User: A lysine on a helix stands out in an otherwise strand-and-loop site on my target, 2-iminobutanoate/2-iminopropanoate deaminase from Alphaproteobacteria. How does this 87-residue minibinder meet that site?

Target: MIKRIEKTKIMHRVVEHSGVVYLGGVIADEVNGTSMRAQVTEVCGKIEKLLSDAGSDKSKLLSATVFITDMSQKAELNDVWTSWLPAEDLPCRATIGVSDLGQNVLIEIVVTAAA

Starting binder: GDAEVDALVAEFERRARARGKRPTPFEVDLLRTVHEAIAADPEFAASTEGYPIVVDFDGDDDSIPIPPGSSLDEVVEAFAAYLERRR

Predicted starting complex, target first:
Amino acid sequence: MIKRIEKTKIMHRVVEHSGVVYLGGVIADEVNGTSMRAQVTEVCGKIEKLLSDAGSDKSKLLSATVFITDMSQKAELNDVWTSWLPAEDLPCRATIGVSDLGQNVLIEIVVTAAA
Amino acid sequence: GDAEVDALVAEFERRARARGKRPTPFEVDLLRTVHEAIAADPEFAASTEGYPIVVDFDGDDDSIPIPPGSSLDEVVEAFAAYLERRR
């Protein structure tokens, strides 16, 4: 049984199957002139809300794939990330440097979690 | 297409096995992700002058820089070589 939550024109933001919750890519809404720290902070908050809507929470994160456009800003990302998640709850993670995520977007995060 | 990415994953698993390694599901998904990123950026294949895709794992680890203009075979090999180095 596949559950789908928060339909948009081109996707559902949350899909659950076989005890795993899949989130679509999450970016900040406030991207004009905002720092990596500000965008990551907003993204983490949005992820937390989407997980809650699915009956999950950040303590159940399984994996995170993080896309950023400037690898020199990884320290700011990590500072927010490790402040948001207790060490024992950190998921497996990879950070991918790419050339473009859309205008002013510094970061996009795709996560999975246990239901 | 789907057949292309499935063939890439199969080759990744084969090269990993040849090195005594087994990719995790997360590592397989990263390969799929990189394939999609390359497919979505026609400039990536067209020139060696662009910005690389860089895959960086948590910890003090190697990153996998994937230079612009890299073939899919080179991408698979970079992932398989990473598996040999990790742990």

Advisor: The binder's Asp56 forms a salt bridge with that lysine, Lys74, and its Asp58 forms one with target Arg93. Its first strand pairs backbone to backbone with target Thr95 and Gly97, while its second helix lays Phe26, Leu30 and Thr33 against the target's strands. All structures and outcomes here are computed, so real binding may differ.

User: Do Ala37Leu and Val54Ile together reduce binding?

Advisor: No, predicted binding rises greatly. On the binder's second helix, Ala37 has no steady contact, whereas leucine reaches the target's hydrophobic Phe67 and Val98. On the strand, Ile54 keeps the backbone bond to target Gly97 and adds contact with Met71. Binder Asp58 also gains hydrogen bonds to the target backbone. This variant alone cannot apportion the credit, and both mutations carry forward.

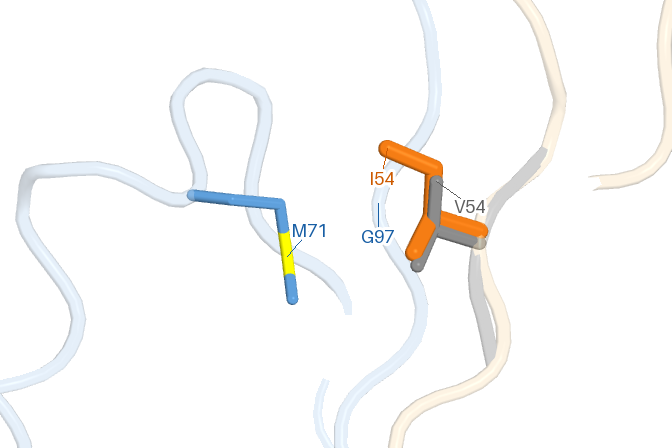
Val54Ile beside target Met71 and Gly97, with the old side chain gray, the new one orange and target residues blue. In every panel, a dashed line is a polar contact in that particular model; some don't hold up in repeat predictions, and the text doesn't count them.

User: Explain whether Asp29His gains or loses affinity against the best design so far.

Advisor: It gains predicted affinity and is kept. Asp29, on the same helix, has no lasting partner, while histidine hydrogen-bonds to target Thr65. Its longer reach toward that hydroxyl may explain the gain.

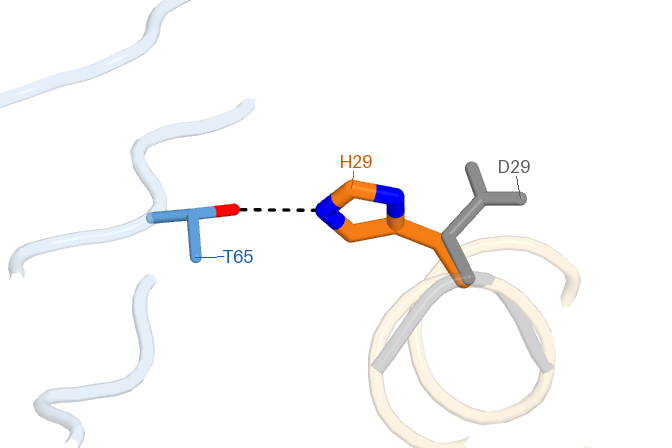
Asp29His near target Thr65.

User: Does His29Leu with Leu37Glu give the target a stronger partner?

Advisor: No, a much weaker one in the model. Leucine cannot make histidine's hydrogen bond to target Thr65, and Glu37 lies against target Phe67 where Leu37 meets Val98. A charge beside hydrophobic residues is plausibly costly, though either mutation could be responsible.

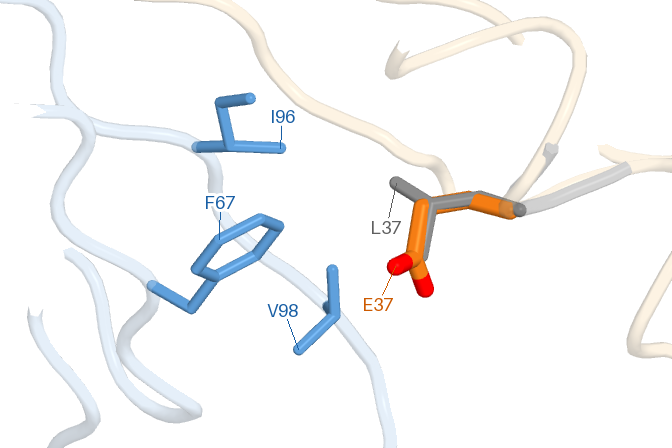
Leu37Glu among target Phe67, Ile96 and Val98.

User: Does Leu30Tyr reduce binding?

Advisor: Yes, predicted binding falls sharply. Leu30 rests on target Ala94 from the binder's helix. Tyrosine also reaches target Ile96 and hydrogen-bonds to Thr65, but binder His29 loses its own bond to Thr65, and Phe26 leaves target Ser63. The bulky ring seems to disturb its neighbours.

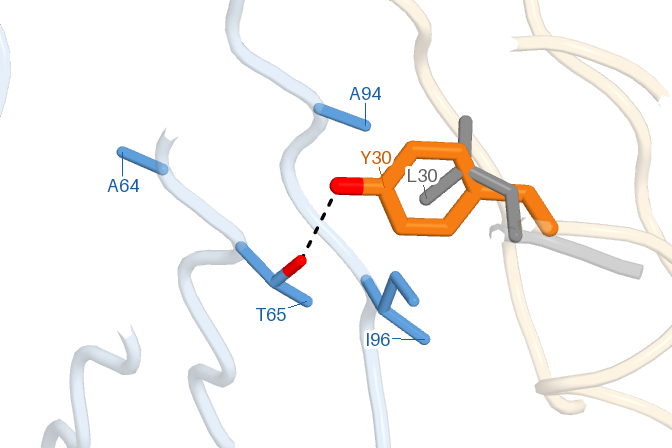
Leu30Tyr with target Ala64, Thr65, Ala94 and Ile96.

User: Is affinity gained or lost with Phe26Gln plus Asp56Glu?

Advisor: A large loss is predicted. Phe26 spreads over target Ser63, Cys92, Arg93 and Ala94, while glutamine retains only the Cys92 packing and bonds to Arg93's backbone. Glu56 preserves the salt bridge and strand pairing but no longer nestles against target Thr95. Losing the ring is a likely cause, although the pair leaves that open.

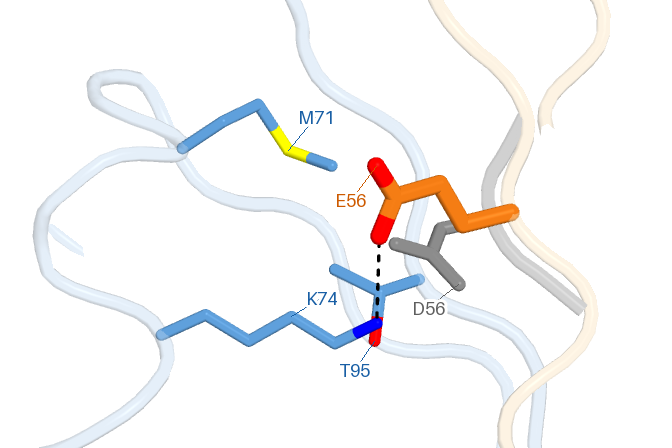
Asp56Glu with target Met71, Lys74 and Thr95.

User: Would Phe26His alone make a stronger partner?

Advisor: No, it is expected to be far weaker. Histidine still meets target Cys92, Arg93 and Ala94 but gives up Ser63. This patch apparently prefers phenylalanine's broad nonpolar face to a smaller, polar ring.

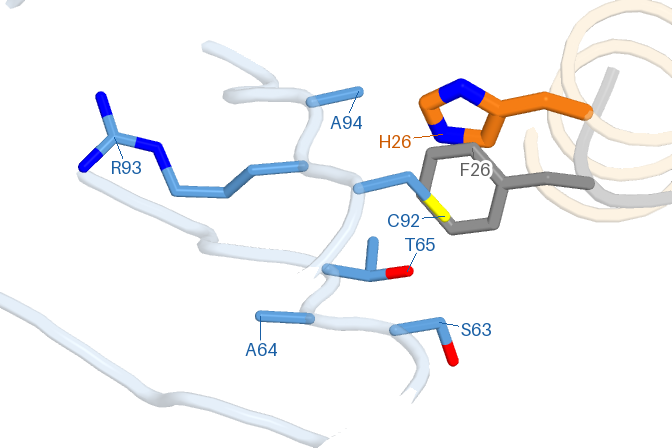
Phe26His against target Ser63, Cys92, Arg93 and Ala94.

User: Does Asp56Arg weaken binding?

Advisor: Yes, modelled binding drops steeply. The backbone bond to target Thr95 survives, but the salt bridge gives way to a positive charge close to target Lys74. Repulsion, perhaps with added bulk, is the likely cost.

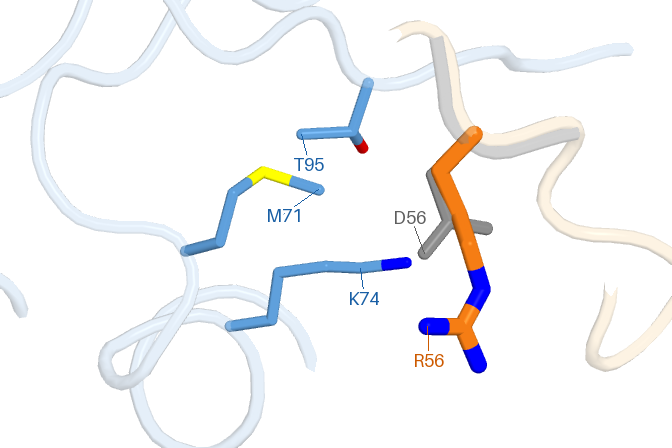
Asp56Arg with target Met71, Lys74 and Thr95.

User: Explain whether going back with Ile54Val gains or loses affinity.

Advisor: Neither; predicted affinity is conserved. Valine loses contact with target Met71 but keeps the backbone bond to Gly97. That suggests Ala37Leu supplies most of the first variant's gain. The best design so far retains Ile54.

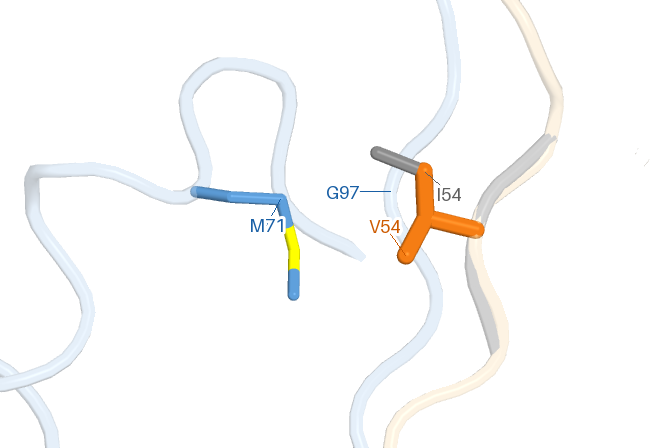
Ile54Val beside target Met71 and Gly97.

User: Check whether Leu30Val gives the target a stronger partner.

Advisor: Yes, a stronger one by prediction, and it carries forward. Leucine sits against target Ala94, whereas valine only grazes Ala94 and Ile96. Binder Phe57 now settles on Ala94, while Asp56 loses its packing against target Met71 and Thr95. Given the tyrosine result, a small side chain may let the surrounding residues fit better, though the contacts do not settle why.

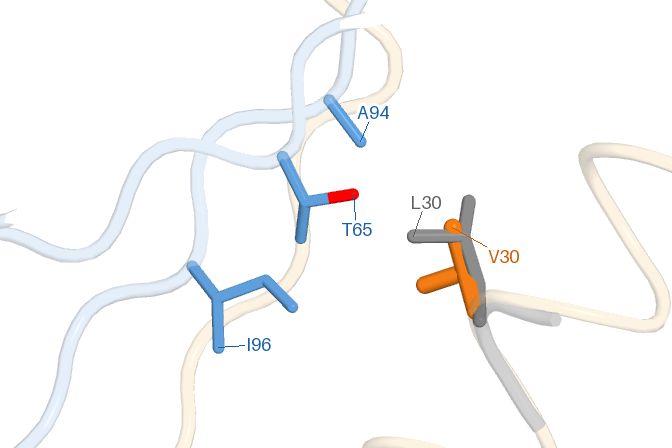
Leu30Val near target Thr65, Ala94 and Ile96.

User: Do Phe26Trp and Asp56His reduce binding?

Advisor: Yes, by a wide computed margin. Tryptophan covers phenylalanine's patch plus target Ala64. His56 replaces the salt bridge to target Lys74 with a hydrogen bond and packing, and binder Phe57 comes off target Ala94. Crowding or the lost charge pair could be responsible, and neither mutation is isolated.

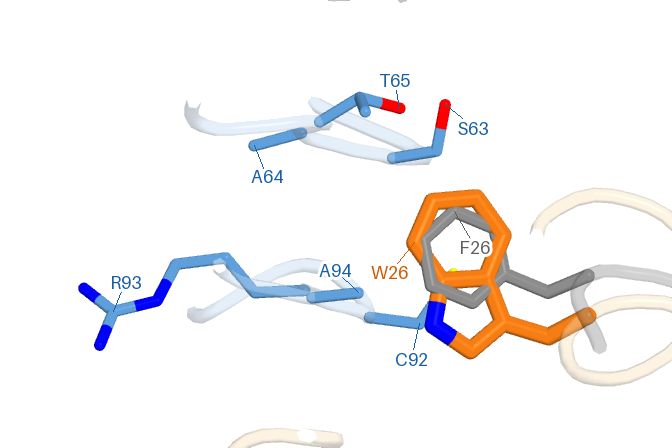
Phe26Trp against target Ser63, Ala64, Cys92, Arg93 and Ala94.

User: Does the variant with Asp56Tyr and Asp58Met gain or lose affinity?

Advisor: It loses a great deal of predicted affinity. In the best design so far, Asp58 reaches from a loop to form salt bridges with target Lys74 and Arg93 and hydrogen bonds with Thr95. Methionine offers only packing and a backbone bond to Arg93. Tyr56 leans on target Met71 and Lys74 without a salt bridge. Removing both acids probably leaves these positive charges poorly matched.

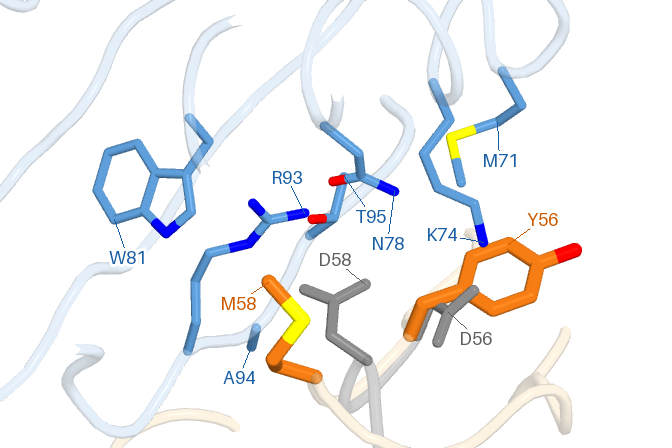
Asp56Tyr and Asp58Met with target residues including Met71, Lys74, Arg93 and Thr95.

User: Does His29Glu with Asp56Val make a stronger partner?

Advisor: No, an equivalent one in the model, so neither is adopted. Glu29 loses the bond to target Thr65, and Val56 loses the Lys74 salt bridge while staying paired with Thr95. Binder Val55 gains contact with target Ile96, and Asp58 a backbone bond to Arg93, but both also appear in losing variants, so the contacts do not explain the tie. Neither lost interaction seems indispensable.

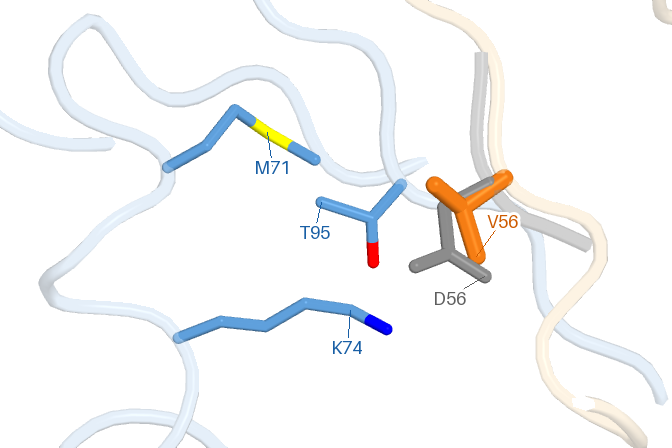
Asp56Val with target Met71, Lys74 and Thr95.

User: Does Tyr51Pro reduce binding?

Advisor: No, predicted binding holds. Tyr51, in a binder loop, lies against target Ser99, which proline merely brushes. That contact appears to matter little, and Tyr51 stays.

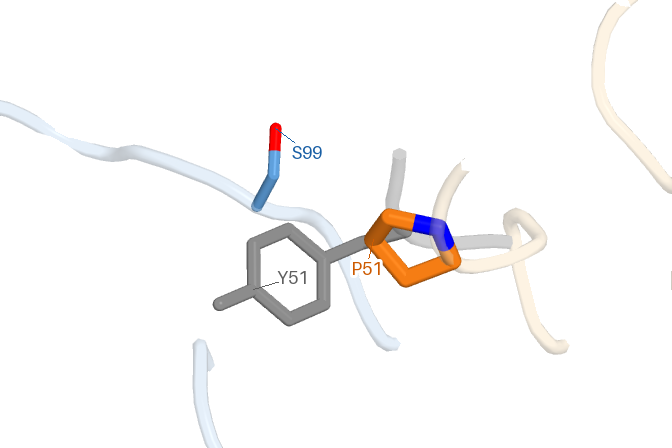
Tyr51Pro beside target Ser99.

User: Explain whether the binder's Ser63Leu gains or loses affinity.

Advisor: Neither; computed affinity is about the same. This loop serine has no steady target contact, and leucine only skims target Met71, probably burying too little surface to help. Serine stays.

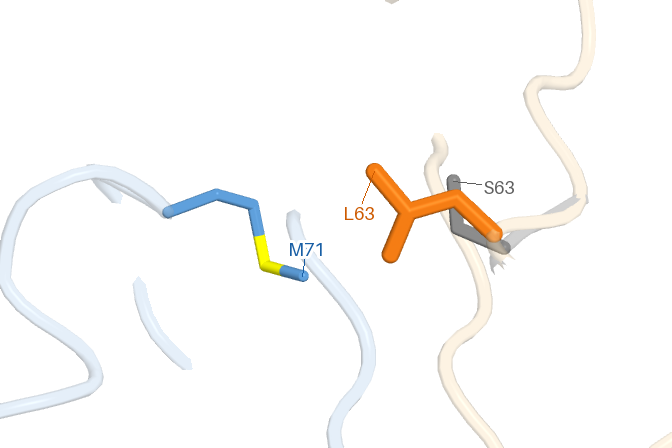
The binder's Ser63Leu near target Met71.

User: Would Ile54Arg with Asp58Asn give the target a stronger partner?

Advisor: No, a weaker one is predicted. Arg54 keeps isoleucine's contacts with target Met71 and Gly97, but Asn58 loses the whole network with target Lys74, Arg93, Ala94 and Thr95. Asparagine has nearly aspartate's shape, which points to the missing charge, though the arginine may contribute.

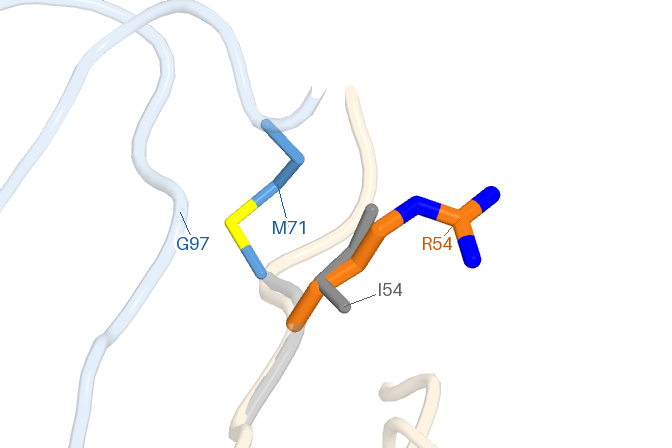
Ile54Arg beside target Met71 and Gly97.

User: With Val30 now in the binder, does Ile54Val reduce binding?

Advisor: No, modelled binding holds again. Here both side chains touch target Met71, and the backbone bond to Gly97 persists. Isoleucine's extra carbon seems dispensable, but the best design so far is unchanged.

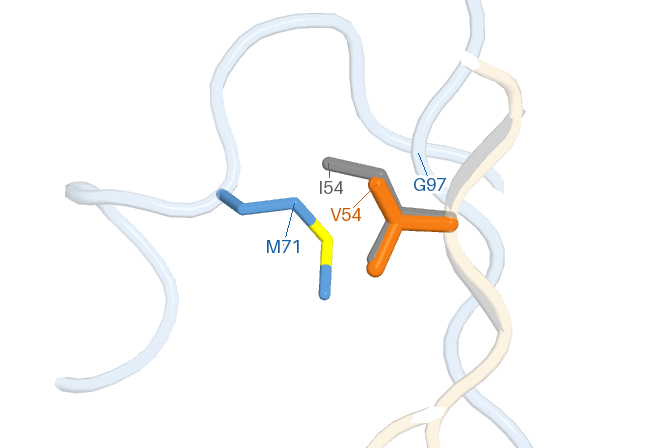
Ile54Val with target Met71 and Gly97.

User: Which design is best overall, and what does this target want?

Advisor: The best combines Asp29His, Leu30Val, Ala37Leu and Val54Ile. It is predicted to bind far better than the start, with a confidently modelled interface.

Final binder: GDAEVDALVAEFERRARARGKRPTPFEVHVLRTVHELIAADPEFAASTEGYPIIVDFDGDDDSIPIPPGSSLDEVVEAFAAYLERRR

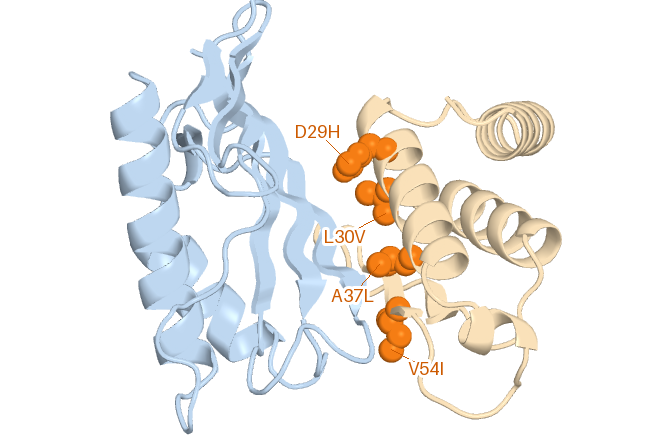
The final complex, with the target pale blue, the binder pale orange and side chains that differ from the start as orange spheres.

The predictions favor a binder strand paired with target Thr95 and Gly97, followed by an aspartate at 58 that engages target Lys74 and Arg93. Binder position 56 suits a compact residue: aspartate pairs with the lysine, and valine is tolerated alongside His29Glu. Arginine there is strongly disfavored, and the other larger replacements all occur in losing pairs.

On the binder's helix, they favor phenylalanine at 26, histidine at 29 within reach of target Thr65, and a small hydrophobic residue at 30. Leucine at 37 also appears helpful, although its early contacts with target Phe67 and Val98 are not steady in the final model. Binder position 54 accepts isoleucine or valine, and 51 and 63 tolerate the mutations tried. The changes to avoid are a smaller polar residue at 26, a bulky ring at 30, a positive charge at 56 and, probably, loss of the acid at 58 or addition of one at 37.